# A nanobody against a KTSC domain, position by position

The surface covered by this nanobody belonged to a KTSC domain-containing protein from Comamonadaceae. It took in the target's N-terminal loop, the face of several strands, and a helix with the loop that follows it. All structures and outcomes described here came from prediction, and none was measured.

Target sequence: MPRQFTAPAALSDKPYVAIQAINVESNQVATIGYDAATKTLALTFTRGPGHVYHYPNVEPELHAEFMAAESKGKFFGEHIKPLPFDKFPARTNATTRSGGEATA

Starting nanobody: EVQLLESGGGEVQPGGSLRLSCAASGFTVSRVAMSWYRQAPGKQREWVSVITSLGAIQYAESVKGRFTISRDNAKNTLYLQMSSLRAEDTAVYYCARHSLDAGPEPNMSWGQGTLVTVKP

The predicted pose of the binder on its target:
């Protein structure tokens, strides 16, 4: 059988370091956060089990373009989705009013 | 059927150059995001570079300034020009096509890989 598709990524075994995120208006992207010191973009999505995705090596300019994008979903698919990421379990202790709701 | 066939790997000295090719069939390389990944023995597969359908290009920090991704749409082929090679670049290099599926994670089709060995 040809291997045409990759299975979903496994959860990362790296230590999780929380990144503050805000809710955004999008059918696809629920929250966006960015840590400039580590150049790490943090996303959650409106569907699925609520995993947190960290994208290392995202330059501040790319993050700024993302925040300014008219469609966060289209920008994500075109510019962010192809990038490598680390996936972490949903975080139930995220308590921000502007962060994603981490509910089961 | 999607097929990806990498070639151009081999043995080189530090500081040397190689050009990897990925001949694609079953889809058009210019219509999807295409990537190079690599995997050294005992390590996880590591992203190297991507070129999007709109031509945006990004590189892993470890290869910036040394590697150049490109494509030849007439030949339906993706390339990775590698220069200033180091021992740390020794790996099997994989070409990957990103699917157009919805969802947060790309599904990828992979080639079989081509070995690059950088020896003193």
């Amino acid at each position: 059988m040809p291997r045409q598709f990759t299975a979903p990524a496994a959860l990362s075994d790296k230590p999780y370091v929380a990144i503050q995120a805000i809710n955004v208006e999008s059918n696809q992207v629920a929250t966006i956060g960015y840590d400039a010191a580590t150049k790490t973009l943090a996303l959650t999505f409106t569907r699925g089990p609520g995993h947190v995705y960290h994208y290392p090596n995202v330059e501040p300019e790319l993050h700024a373009e993302f925040m300014a994008a008219e469609s966060k979903g289209k920008f994500f698919g075109e510019h962010i989705k192809p990038l490598p990421f680390d996936k972490f379990p949903a975080r139930t202790n995220a308590t921000t009013r502007s962060g994603g709701e981490a509910t089961a | 059927e999607v097929q990806l066939l990498e070639s151009g790997g081999g043995e080189v000295q530090p500081g040397g150059s190689l050009r990897l090719s990925c001949a694609a069939s079953g889809f058009t390389v210019s219509r999807v995001a295409m990537s190079w990944y690599r995997q050294a023995p005992g390590k996880q597969r590591e992203w190297v570079s991507v070129i999007t359908s709109l031509g945006a290009i990004q590189y892993a920090e470890s290869v910036k300034g040394r590697f150049t991704i490109s494509r030849d749409n007439a030949k339906n082929t993706l390339y990775l020009q590698m220069s200033s090679l180091r021992a740390e670049d020794t790996a099997v290099y994989y070409c990957a096509r990103h699917s157009l599926d919805a969802g947060p994670e790309p599904n990828m089709s992979w080639g079989q890989g081509t070995l690059v060995t950088v020896k003193p």

Residues are numbered sequentially along each chain, without an antibody numbering scheme. The binder met the target through its CDR loops and part of its framework. Each design made one change to the parent, meaning the best design up to that point, and replaced it only by ranking higher.

## The target's strands and the loop beside them

Glu105Thr, in CDR3, ranked far lower than the starting parent. The glutamate had hydrogen-bonded to target Tyr53 and the backbone of Ala9, lain against Tyr53 and Phe85, and formed a salt bridge with Lys87. With threonine, the binder could not be placed reliably on the target. A short, neutral side chain probably could neither span these partners nor pair with the lysine.

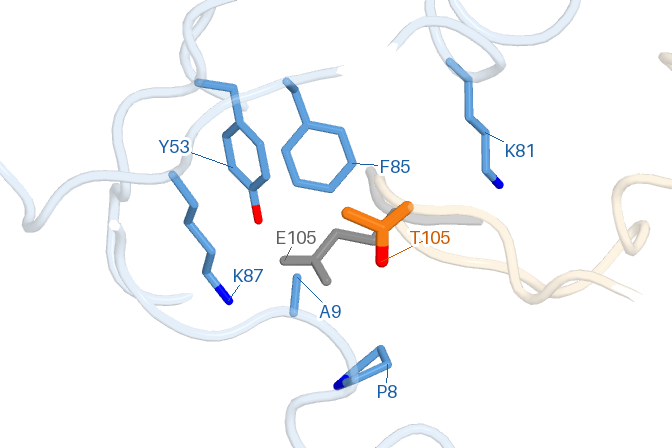
Glu105Thr, with the old side chain in gray, the new one in orange, and target residues including Ala9, Tyr53, Phe85 and Lys87 in blue. The close-ups each come from a single predicted structure, whose polar contacts are dashed; the text follows the consensus of the predictions, so the two can differ.

Ala33Ser, in CDR1, left the ranking about where it was and was not kept. Alanine and serine both rested against target Pro82, and the added hydroxyl found no hydrogen-bond partner on the target.

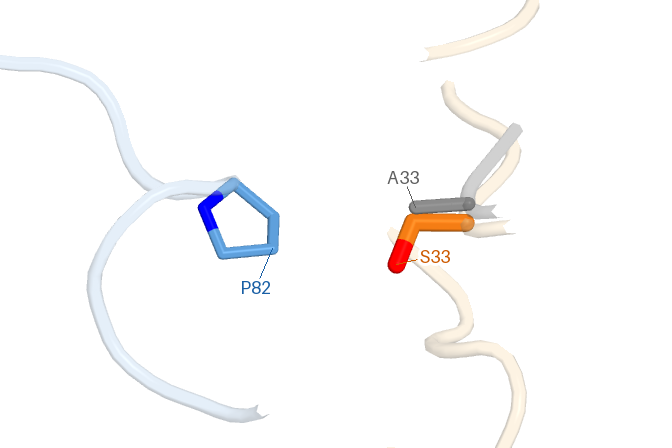
Ala33Ser beside target Pro82.

The CDR3 change Ala102Gln ranked roughly level with the parent, so alanine stayed. It had only grazed target Lys81, and glutamine brushed both Lys81 and Gln28. The position appeared to have room for a longer side chain but little for it to hold.

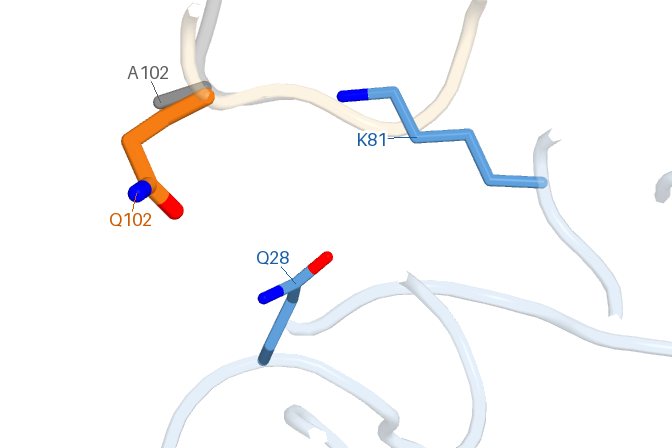
Ala102Gln with target Gln28 and Lys81.

With Pro106Leu, also in CDR3, the design ranked far lower. Proline had made only light contact with target Lys81 and Phe85, yet leucine left no dependable model of the complex. Those contacts hardly explained so large a drop. Proline's ring restricts the backbone, and it may have held the loop in a shape that presented the neighbouring Glu105.

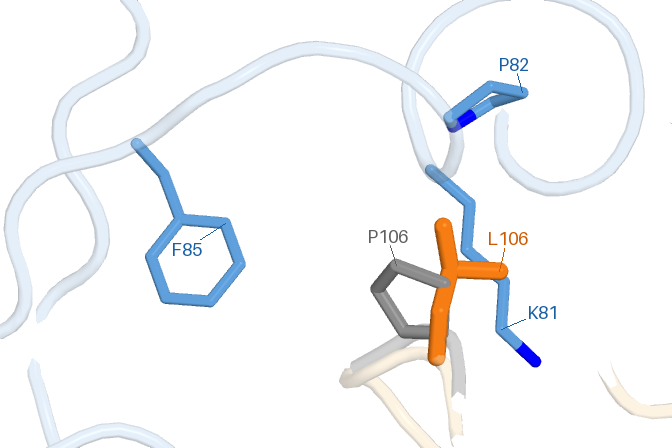
Pro106Leu with target Lys81, Pro82 and Phe85.

Glu105Arg ranked far below the parent. The glutamate's network with target Ala9, Tyr53, Phe85 and Lys87 gave way to an uncertain placement of the whole binder. Arginine has ample length but would bring a positive charge toward the lysine. Taken with threonine, it suggested that this site needed negative charge as well as reach.

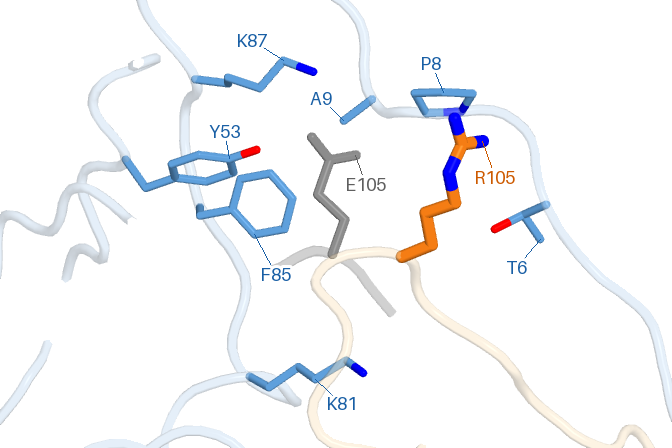
Glu105Arg among target residues including Ala9, Tyr53, Phe85 and Lys87.

## The helix and the N-terminal loop

In CDR2, Leu54Asn made little difference to the rank and was set aside. Leucine had leaned on Glu78 in the target's helix, whereas asparagine lay against the adjacent His79 and hydrogen-bonded to it. One contact seemed to have been traded for another of similar worth.

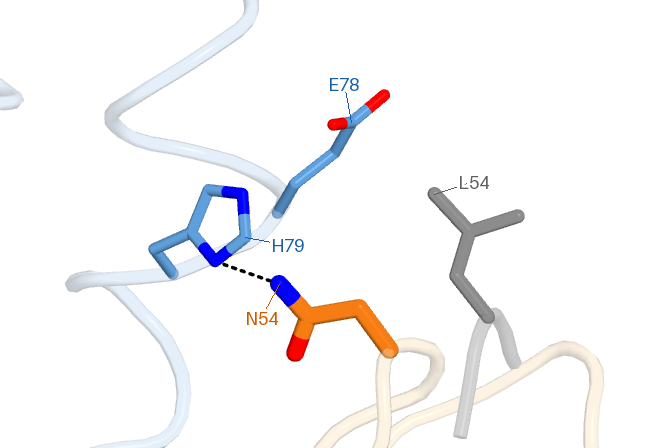
Leu54Asn with target Glu78 and His79.

Met108His, in CDR3, ranked higher and became the parent. Methionine had bonded to target Thr6 through its backbone, while histidine offered a side-chain hydrogen bond and settled against that threonine. Binder Asn107 also gained hydrogen bonds to the backbone of target Gln4 and Thr6, and binder Ser109 bonded to Gln4, although Leu54 lost its contact with target Glu78. The polar ring may have helped align this stretch of CDR3 with the N-terminal loop.

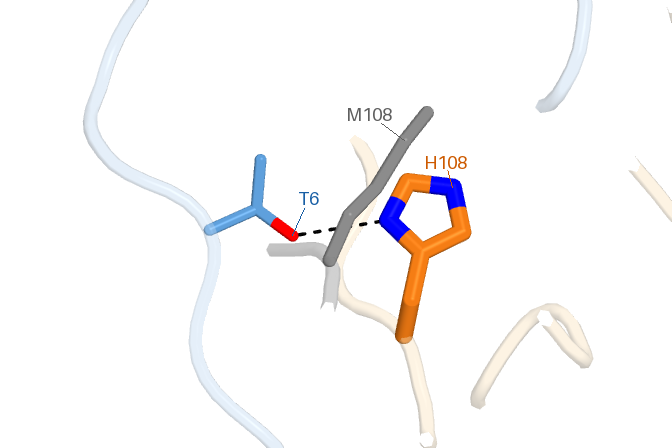
Met108His beside target Thr6.

Next door, Asn107Ser ranked far lower than this new parent. Asparagine had lain along target Gln4 and Phe5 and hydrogen-bonded to the backbone from Gln4 to Thr6. The serine design yielded no trustworthy arrangement of the two proteins. An amide can both donate to and accept from an exposed backbone, and serine's shorter side chain probably could not bridge the same groups.

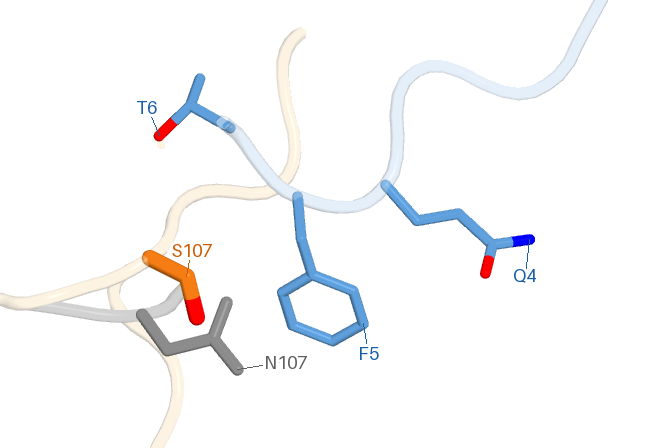
Asn107Ser with target Gln4, Phe5 and Thr6.

## CDR2 and the beginning of CDR3

Gln58His, in CDR2, ranked lower. Glutamine, which had begun against target Leu83, in this parent hydrogen-bonded to the backbone of target Pro56 and Asn57 and rested on Pro84. Histidine lay against Leu83 without those bonds. The effect reached CDR3, where Asn107 lost its bonds to target Gln4 and Thr6 and its packing with Phe5, suggesting that the binder had shifted.

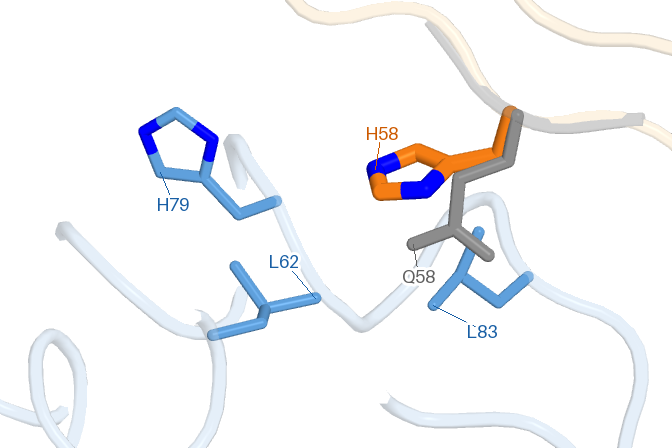
Gln58His with target Leu62, His79 and Leu83, the old binder overlaid on the new pose.

Gln58Asn put the design far lower in the ranking. Asparagine likewise exchanged the backbone bonds and the Pro84 contact for target Leu83. Binder Asn107 again lost its bonds to target Gln4 and Thr6, and binder Pro106 came away from target Phe85. Since asparagine keeps the amide but is one carbon shorter, both changes here pointed to a need for glutamine's particular reach and flexibility.

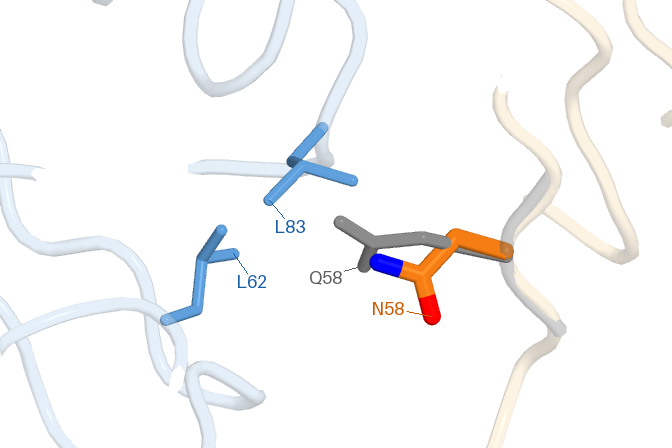
Gln58Asn with target Leu62 and Leu83, the old binder overlaid on the new pose.

The design carrying Ser99Glu, in CDR3, ranked higher, and the change was carried forward with His108. Serine had skimmed target Gln4, and glutamate made no consistent target contact. Binder Glu105 gained packing against target Ala9, while hydrogen bonds were lost from Asn107 and Ser109 to target Gln4 and from His108 to target Thr6. These contacts did not explain the gain, though attraction to the target's nearby Arg3 was one possibility.

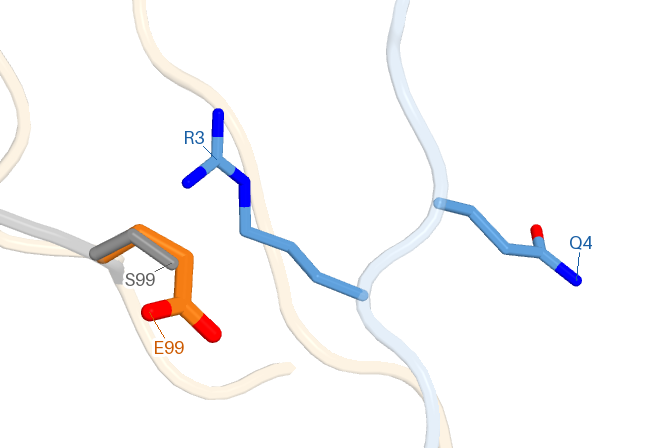
Ser99Glu with target Arg3 and Gln4.

Back in CDR2, Leu54Trp ranked far lower than the updated parent. By now leucine sat against both Phe75 and His79 of the target's helix, and tryptophan retained only His79. Binder His108 gained contacts with target Thr6, but Glu105 lost its packing with target Ala9. The large indole ring probably could not fit where leucine had.

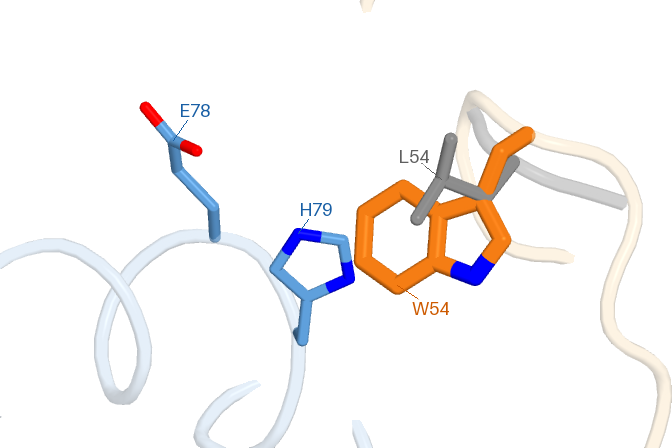
Leu54Trp with target Glu78 and His79, the old binder overlaid on the new pose.

Thr52Val, in the same loop, ranked lower. Threonine had lightly met target His79 and Leu83, whereas valine pressed against Pro82, so lost packing was no explanation. The two side chains are nearly the same shape, and the missing hydroxyl may have mattered for solvation or for the conformation of CDR2.

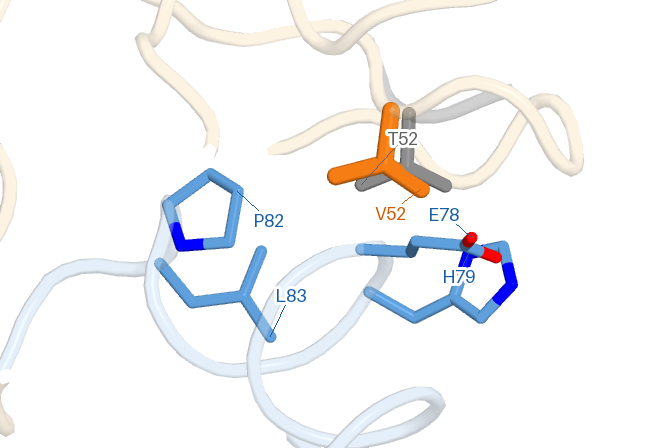
Thr52Val with target Glu78, His79, Pro82 and Leu83.

Leu54Thr also came out lower than the parent. Threonine kept target His79 but lost Phe75. Binder Glu99 gained a salt bridge to target Arg3 and His108 a backbone bond to target Thr6, while Glu105 lost its packing with target Ala9. Leucine's advantage over threonine and tryptophan plausibly lay in reaching Phe75. Asparagine's earlier tie fitted this reading, because leucine had lacked that contact in the starting parent.

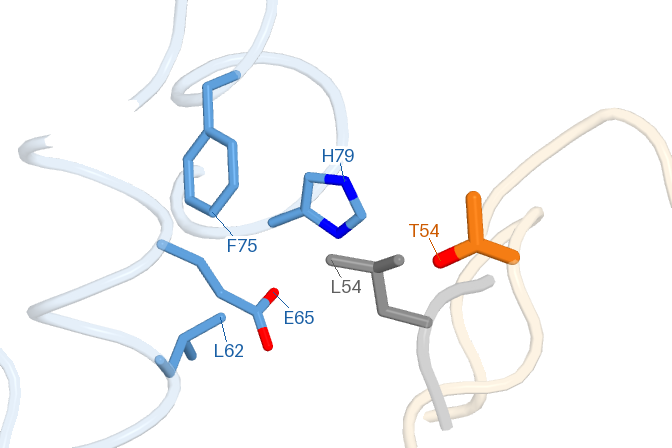
Leu54Thr with target Leu62, Glu65, Phe75 and His79.

## Around target Lys81 and Leu83

His98Asp, in CDR3, ranked far lower. Histidine had hydrogen-bonded to the backbone of target Gly77 and lain against Lys81 and Pro82. With aspartate, the prediction settled on no convincing complex. A short carboxylate lacks the ring's packing surface, and it may also have been a poor match for the backbone carbonyls at the end of the helix.

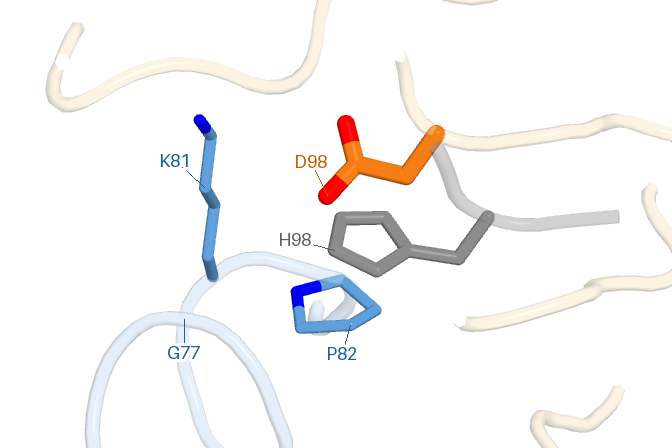
His98Asp with target Gly77, Lys81 and Pro82.

Further along CDR3, Gly103Pro ranked far below the parent. Glycine's backbone had hydrogen-bonded to target Lys81, and the proline design could not be positioned with confidence. Proline has no backbone NH and cannot adopt many conformations open to glycine, so it probably disrupted this turn of the loop.

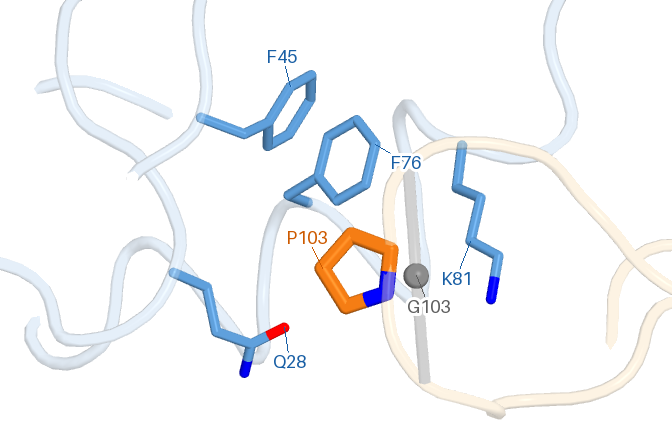
Gly103Pro with target Gln28, Phe45, Phe76 and Lys81.

Ala56Thr, in CDR2, ranked higher and was kept. Alanine had made no lasting contact with the target, while threonine just reached target Leu62 and Leu83. Its branched side chain may have filled a little space beside these leucines, although such faint contacts were thin evidence for a cause.

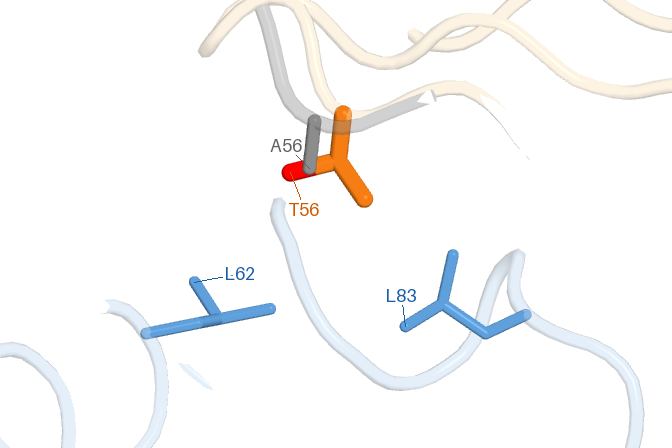
Ala56Thr with target Leu62 and Leu83.

## The interface as a whole

The best design was Ala56Thr/Ser99Glu/Met108His. It ranked far higher than the start, and its interface was predicted with confidence.

Its sequence: EVQLLESGGGEVQPGGSLRLSCAASGFTVSRVAMSWYRQAPGKQREWVSVITSLGTIQYAESVKGRFTISRDNAKNTLYLQMSSLRAEDTAVYYCARHELDAGPEPNHSWGQGTLVTVKP

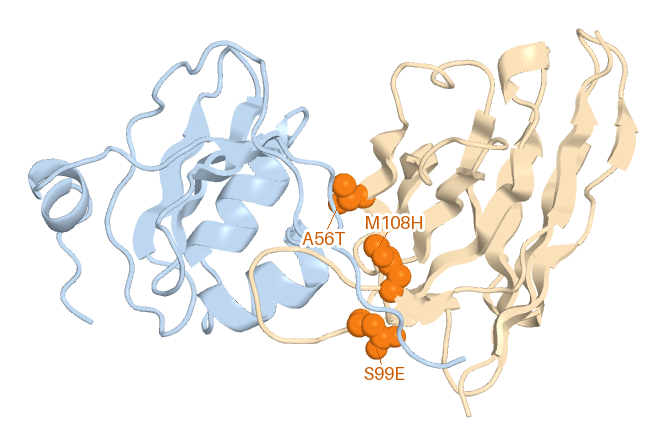
The whole final complex, with the target in pale blue, the binder in pale orange and the side chains that differ from the start as orange spheres.

The predictions favored a binder whose CDR3 carried most of the interface. That meant a long, acidic Glu105 reaching target Ala9, Tyr53, Phe85 and Lys87, the ring of His98 against target Pro82, and the amide of Asn107 on the backbone of the N-terminal loop. Gly103 and Pro106 seemed to supply the necessary loop shape. Binder Asp101 paired with target Lys81, Pro104 covered target Phe45 and Tyr53, and framework Trp47 met target Pro84, but those positions were never varied.

In CDR2, the predictions favored a full-length glutamine at 58 for the backbone of target Asn57, a medium-sized hydrophobic leucine at 54 for target Phe75 and His79, and threonines at 52 and 56. On the flanks of CDR3 they preferred Glu99, which lay against target Arg3 in the final model, and His108, although its hydrogen bond to target Thr6 did not persist. Positions 33 and 102 tolerated the polar replacements tried, without benefit.

For predicted binding, the changes to avoid were removing or reversing the charge at 105, shortening the side chains at 58 or 107, placing aspartate at 98, and replacing Gly103 with proline or Pro106 with leucine. The predictions also disfavored histidine at 58, valine at 52, and either a bulky ring or a short, branched side chain at 54.